Q: The target is a BON domain-containing protein from Hyphomicrobium, with this sequence: MPLPMVRRWAIYRVNGEVFVQVGAQPSQGLAATEALRMASASGATHHIVEQIISRRAAIEQYARLQAMHL

The starting nanobody, numbered sequentially along its chain, is: QVQLVESGGGLVQPGGSLRLSCAASGFTVSTYTFAWFRQAPGKEREGVSWLWASGTSMTYVDSVKDRFTISRHNANNTVYLQMNMLKPEDTAIYYCAAVRFNIETDIVFRFSYWGQGTQVTVSS

Co-folded model of the target and the binder:
């Protein structure tokens, strides 16, 4: 049985031609709000992107982001 | 070997339209994240539009939002940038770029493959 897929909006910080995921939100509106807050705090451009990924991958990415203190 | 070749640039009047093509060889476009970048004379190269590997997400910088559309056509392994309502400030060399993006594992990436660019000039 395939793992359930989840829909979320990842937030990427743009540093030139390098992109770093710094968070994710369950809705586009929440992600846009958070991306604006992060852009104001850091001075860096942020983009949001819809992701449809496995639940396992989402949990693993969340854990990695927490470990990175971003 | 992986290669990206841009085409479709040219001279166009303000308010006109152009469609840029980025023909990919050496890989399948559906598994890569693509972007269009542009560089105007004397300026740093800037990202314009992104087509994320998830296949359903497109991102645009504010200055081109609602005027530019990025798309993918798998049958001919090509990515497009439709540019409408062109303005003189859109004048630049446009570059196609790509990166292999593993949606399940990658939280950091850098565009690895670049075309040689195609000139877009918007002038009366």
């Amino acid at each position: 049985m395939p793992l359930p897929m989840v829909r979320r909006w990842a937030i990427y910080r743009v540093n030139g031609e390098v992109f770093v995921q710094v968070g994710a939100q369950p809705s586009q509106g929440l992600a846009a709000t958070e991306a604006l807050r992060m852009a104001s705090a850091s001075g860096a451009t942020h983009h949001i992107v819809e992701q449809i990924i496995s639940r396992r991958a989402a949990i693993e990415q969340y854990a990695r982001l927490q470990a990175m203190h971003l | 070997q992986v290669q990206l070749v841009e085409s479709g640039g040219g001279l166009v009047q303000p308010g006109g339209s152009l469609r840029l093509s980025c023909a990919a060889s050496g890989f399948t476009v559906s598994t890569y994240t693509f972007a269009w970048f542009r560089q105007a004379p004397g300026k740093e190269r800037e990202g314009v539009s992104w087509l994320w590997a998830s296949g359903t997400s497109m991102t645009y910088v504010d200055s081109v939002k609602d005027r530019f559309t990025i798309s993918r056509h798998n049958a001919n392994n090509t990515v497009y940038l439709q540019m409408n309502m062109l303005k003189p400030e859109d004048t630049a060399i446009y570059y196609c770029a790509a990166v292999r993006f593993n949606i399940e594992t990658d939280i950091v990436f850098r565009f690895s493959y670049w075309g040689q660019g195609t000139q877009v000039t918007v002038s009366s």

A: All structures and changes in binding discussed here are computed predictions, not laboratory measurements.

Q: What does I to P at position 103, in the binder's CDR3, do?

A: Predicted affinity is about the same. The side chain trades contact with the target's Q51 for I53, while the backbone keeps its hydrogen bond to Q61. The neighbouring binder residue E104 gains hydrogen bonds to the target's S54. These shifts bring no net benefit, so the starting design stays.

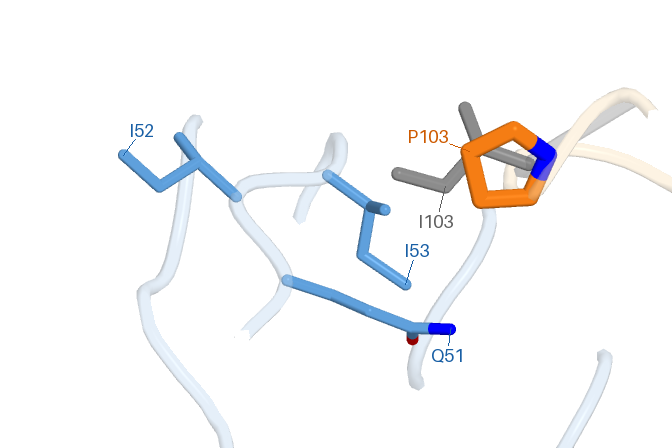
I to P at position 103, with the old side chain gray, the new one orange and target residues Q51, I52 and I53 blue. Throughout, dashed lines are the polar contacts of just the one model drawn; some don't hold up in repeat predictions, and the text doesn't count them.

Q: How about S to T at position 57 in CDR2, with F to Y at position 109 in CDR3?

A: The predicted effect is positive, and this becomes the best design so far. S57 only grazes the target, whereas T57 rests against V49 and hydrogen bonds to the backbone of E50. Y109 keeps the phenylalanine's contacts with the target's Y12 and F19, including backbone pairing with F19. Elsewhere, the binder's W52 gains contact with Y12, while E104 and T105 lose backbone hydrogen bonds to Q61 and R64. This candidate cannot divide the credit between its substitutions.

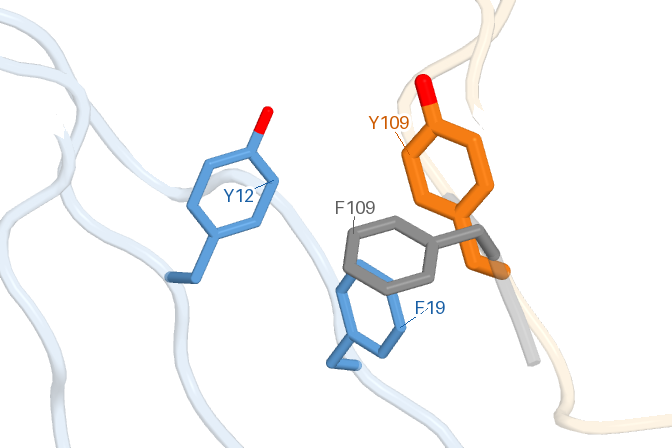
F to Y at position 109, with target residues Y12 and F19.

Q: What about T to Y at position 57, with F to E at position 111 in CDR3?

A: The candidate scores far below the best design so far and has no reliable placement on the target. F111 normally touches the target's E17 and F19 and pairs with the backbone of E17. A glutamate there might repel E17, and tyrosine might crowd the space T57 fills beside V49, but either could be responsible.

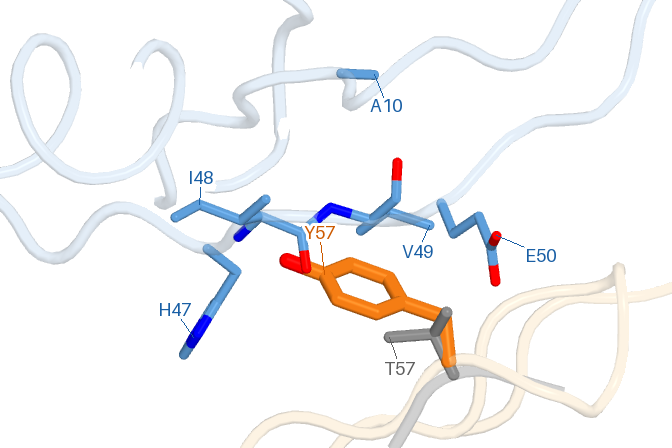
T to Y at position 57, laid onto the earlier design's pose, with target residues H47, V49 and E50.

Q: And F to S at position 111 alone?

A: That is a large predicted loss, again without a dependable binding mode. A small polar serine presumably cannot replace the ring lying against the target's E17 and F19.

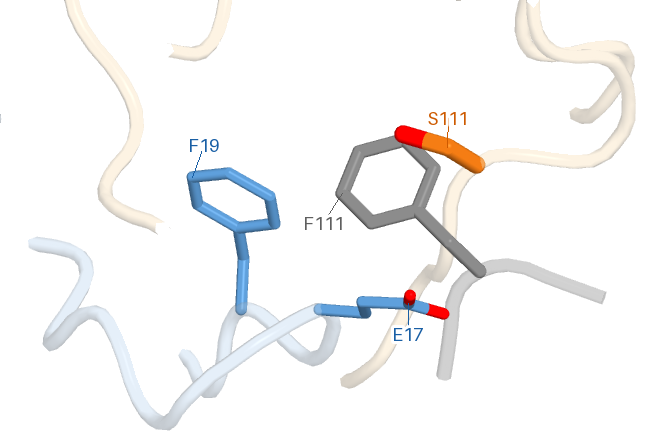
F to S at position 111, with target residues E17 and F19.

Q: What happens with F to G at position 111?

A: Predicted affinity is far lower, and the complex is uncertain. Glycine can still form backbone hydrogen bonds, so the likely problems are the missing side chain against the target's E17 and F19 and a more flexible loop.

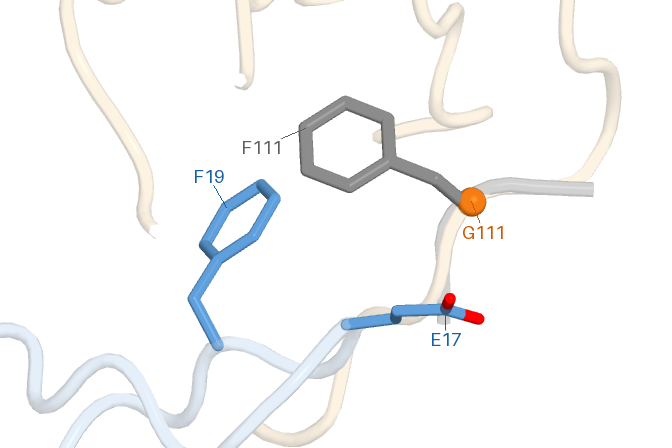
F to G at position 111, beside target residues E17 and F19.

Q: How does W to V at position 50 in CDR2 fare, with F to I at position 101 in CDR3?

A: The pair is predicted to be damaging. W50 touches the target's V14 and H47; the smaller valine keeps H47 but exchanges V14 for F19. I101 has no consistent contact, whereas F101 meets Y12 and F19. The binder's T33 and V99 also lose F19. Shrinking both aromatic residues at once may leave this surface poorly covered.

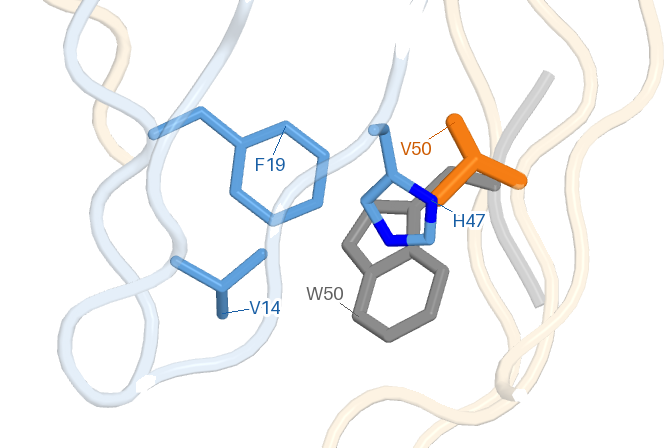
W to V at position 50, with target residues V14, F19 and H47.

Q: What of Y to S at position 109 and R to T at position 110, both in CDR3?

A: The predicted effect is strongly negative, with no trustworthy pose. Serine removes the ring that meets the target's Y12 and F19, and threonine shortens the side chain lying along V18. Both plausibly matter, but their effects are not separated.

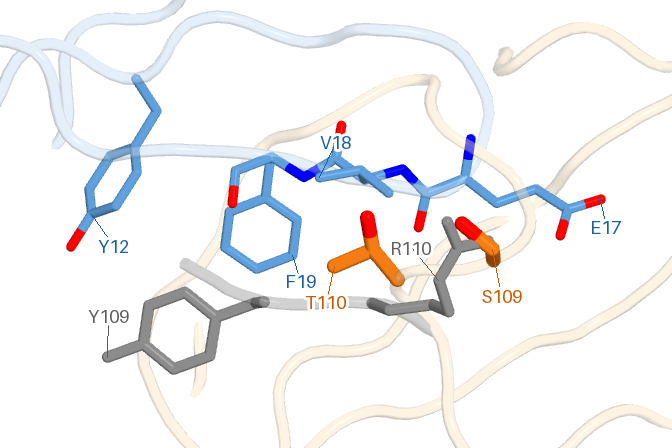
Y to S at position 109 and R to T at position 110, laid onto the earlier design's pose, with target residues Y12, V18 and F19.

Q: And R to Y at position 110 alone?

A: It scores below the best design so far. Tyrosine touches the target's V18 just as arginine does, so the contacts do not explain the drop. Arginine's charge or flexibility may help.

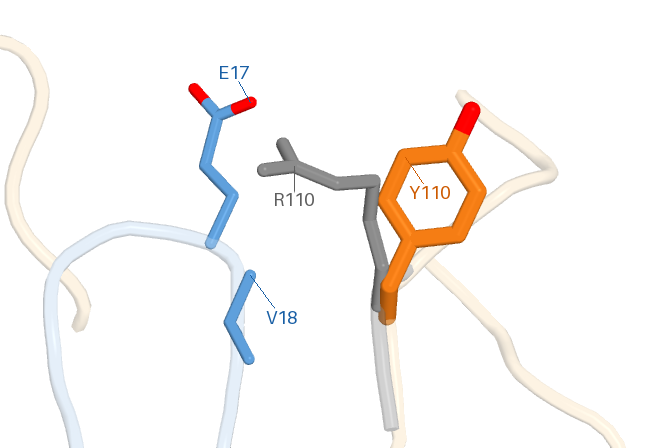
R to Y at position 110, with target residues E17 and V18.

Q: What comes of S to A at position 54 and T to S at position 57, in CDR2?

A: Predicted affinity is lower. The binder's S54 brushes the target's V49, E50 and Q51, while alanine makes no lasting contact. S57 gives up threonine's contact with V49 and hydrogen bond to E50, and merely skims H47. Threonine's methyl group may help seat this loop, though the alanine could also contribute to the loss.

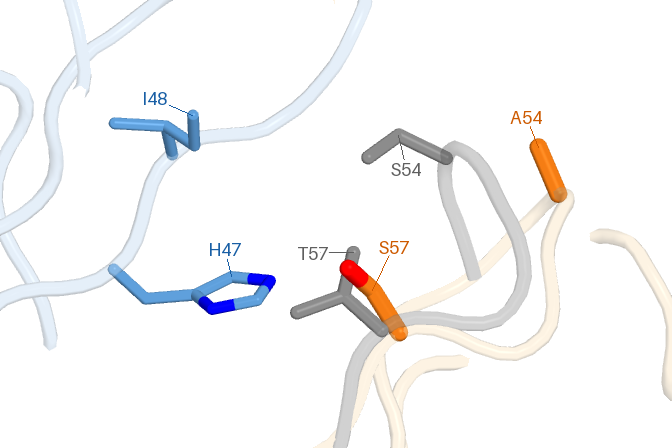
T to S at position 57 and S to A at position 54, with the old binder laid onto the new pose and target residues H47 and I48.

Q: What does F to K at position 101 do?

A: It brings a predicted loss. Lysine keeps neither Y12 nor F19 of the target as a steady partner, and the binder's I103 loses Q51 and I53, although T105 picks up A57. A charged side chain seems poorly suited to this aromatic patch.

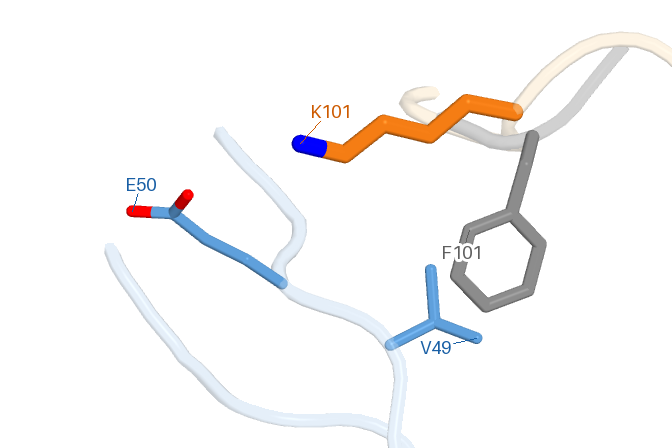
F to K at position 101, with the old binder laid onto the new pose and target residues V49 and E50.

Q: How about E to L at position 104 in CDR3, with Y to H at position 109?

A: Together they are predicted to be very damaging, and no convincing complex emerges. In the best design so far, E104 touches the target's A57 and its backbone hydrogen bonds to R64. Leucine removes a charge there, while histidine offers Y12 and F19 a smaller, more polar ring. The cause could be either or both.

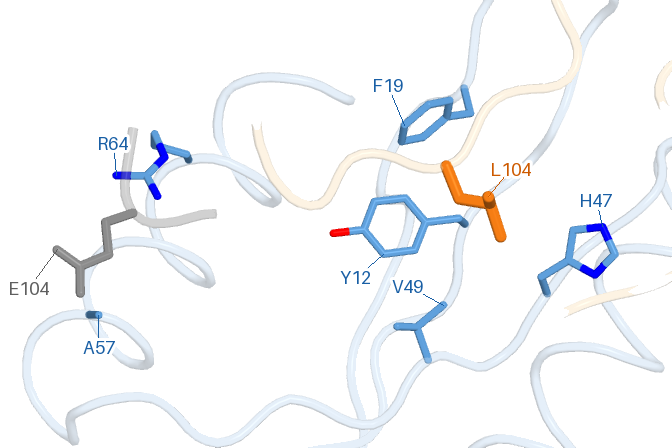
E to L at position 104, laid onto the earlier design's pose, with target residues including A57 and R64.

Q: What about T to I at position 33 in CDR1, with T to P at position 105 in CDR3?

A: The predicted effect is negative. I33 keeps contact with the target's F19, and P105 reaches Q51 and I53, whereas T105 hardly meets R64. New hydrogen bonds form to H47 and Y12, but the binder's W50 loses H47, T57 loses V49 and F101 loses Y12. The new contacts apparently do not repay those displaced.

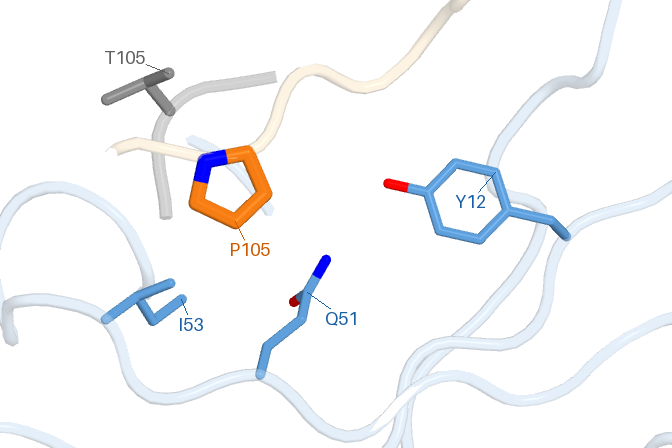
T to P at position 105, with the old binder laid onto the new pose and target residues Y12, Q51 and I53.

Q: And W to Q at position 50, with F to W at position 111?

A: This candidate scores far below the best design so far, with its placement unresolved. Glutamine removes the broad ring against the target's V14 and H47, and tryptophan may be too bulky beside E17 and F19. Neither explanation is tested separately.

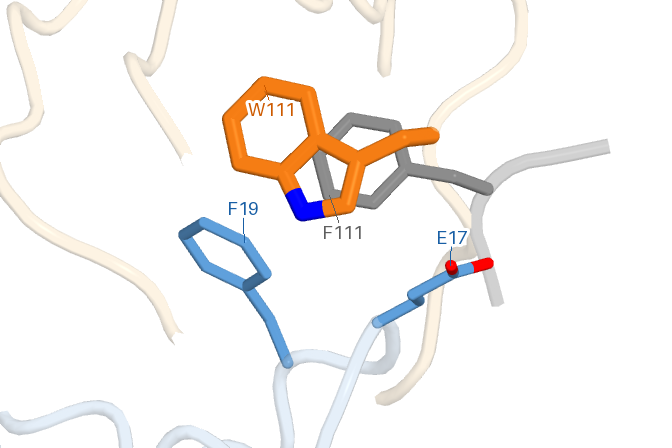
F to W at position 111, with target residues E17 and F19.

Q: What follows from I to L at position 103, with F to T at position 111?

A: Predicted affinity falls. L103 retains the target's Q51 and I53, with its backbone hydrogen bond moving from R64 to Q61. T111 keeps the backbone pairing with E17 and adds a hydrogen bond to it, but loses F19. That lost contact is a plausible cause, consistent with the serine and glycine results.

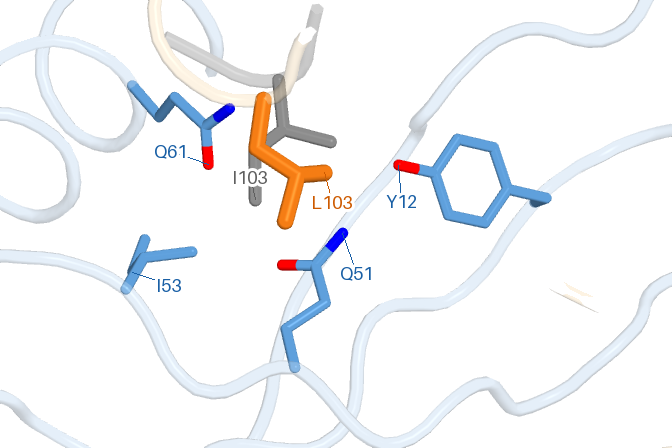
I to L at position 103, with target residues Y12, Q51, I53 and Q61.

Q: What does F to I at position 101 do alone?

A: It gives a predicted gain and becomes the best design so far. Isoleucine keeps the target's F19 and lets go of Y12, so added contact is not the explanation. A compact hydrophobic side chain may simply fit better. The earlier loss with this substitution therefore points to valine at position 50, alone or in combination.

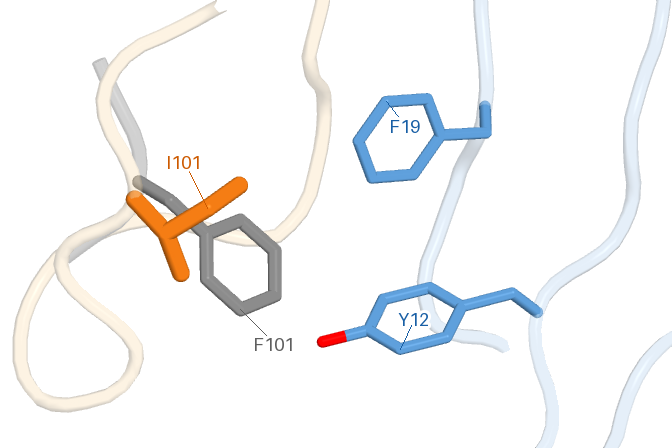
F to I at position 101, with target residues Y12 and F19.

Q: How about S to D at position 54, with I to P at position 103?

A: The pair is predicted to be advantageous, and both are carried forward. The binder's S54, by now hydrogen bonded to the backbone of the target's E50, gives way to an aspartate resting against V49. P103 keeps Q51, I53 and the backbone bond to Q61, while E104 gains contact with the target's S54. Proline may steady the loop, but it was neutral in the starting design, so the credit remains unassigned.

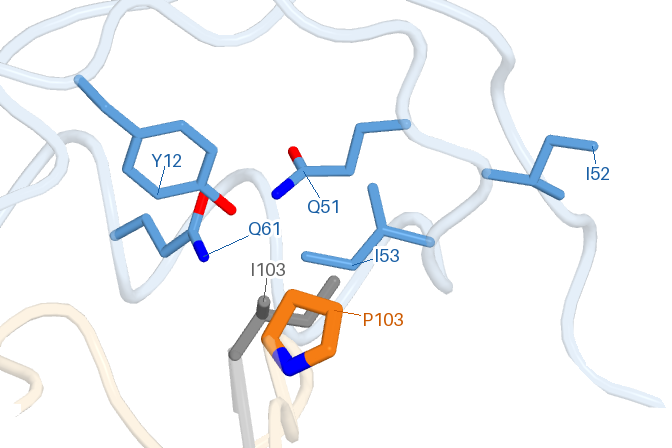
I to P at position 103, with target residues including Q51, I53 and Q61.

Q: What happens with Y to F at position 109?

A: The result is a large predicted loss. Phenylalanine retains the target's Y12 and F19 and the backbone pairing. Elsewhere, however, the binder's W52 loses Y12, V99 loses F19 and T59 loses its hydrogen bond to H47, despite gains at W50 and E104. The hydroxyl may help organise the surrounding interface, although it shows no direct hydrogen bond to the target.

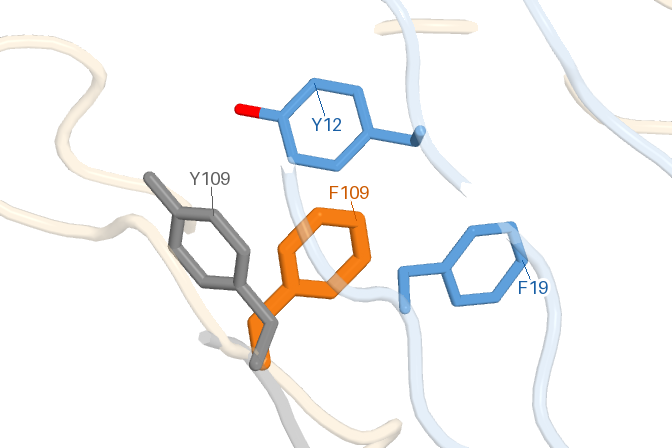
Y to F at position 109, with target residues Y12 and F19.

Q: And V to W at position 99, in CDR3?

A: Predicted affinity is much lower, and no pose is credible. Valine sits against the target's F19 among several other binder side chains, where tryptophan probably lacks room.

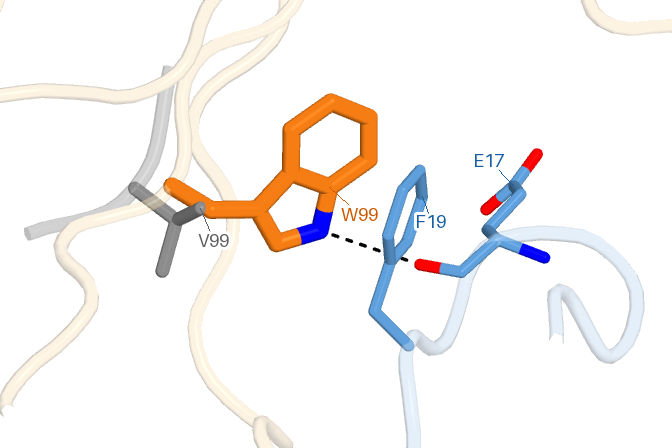
V to W at position 99, with target residues E17 and F19.

Q: Which design is best overall?

A: It carries S to D at position 54, S to T at position 57, F to I at position 101, I to P at position 103 and F to Y at position 109. It scores far above the start, with a confidently predicted interface.

Its sequence is: QVQLVESGGGLVQPGGSLRLSCAASGFTVSTYTFAWFRQAPGKEREGVSWLWADGTTMTYVDSVKDRFTISRHNANNTVYLQMNMLKPEDTAIYYCAAVRINPETDIVYRFSYWGQGTQVTVSS

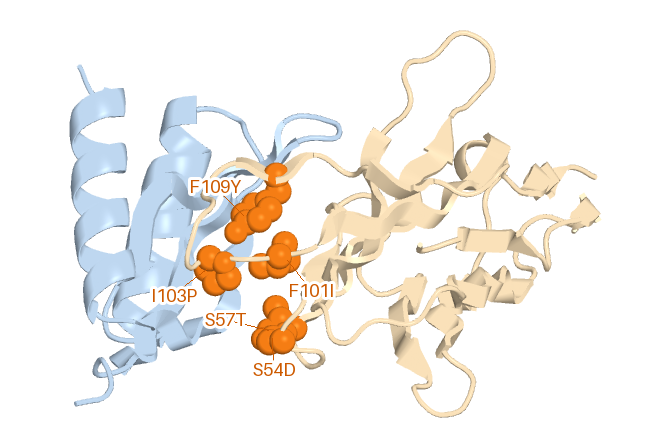
The final complex, with the target pale blue, the binder pale orange and side chains that differ from the start as orange spheres.

Q: What does this target want from a binder?

A: The predictions favor a CDR3 that pairs with the target's strand, binder residues I107, Y109 and F111 making backbone hydrogen bonds to Q21, F19 and E17. The target's F19 is the hub, surrounded by the binder's T33, W52, V99, I101, Y109 and F111. Tyrosine is preferred at 109, phenylalanine at 111, arginine at 110 and compact hydrophobic residues at 99 and 101.

Around that core, the favored design keeps W50 against the target's V14 and H47, and a salt bridge from framework R45 to the target's E17. D54, T57 and P103 are supported only in combination with other substitutions.

The predictions argue against small side chains at 111, lysine at 101, tryptophan at 99, tyrosine at 110 and removal of the hydroxyl at 109.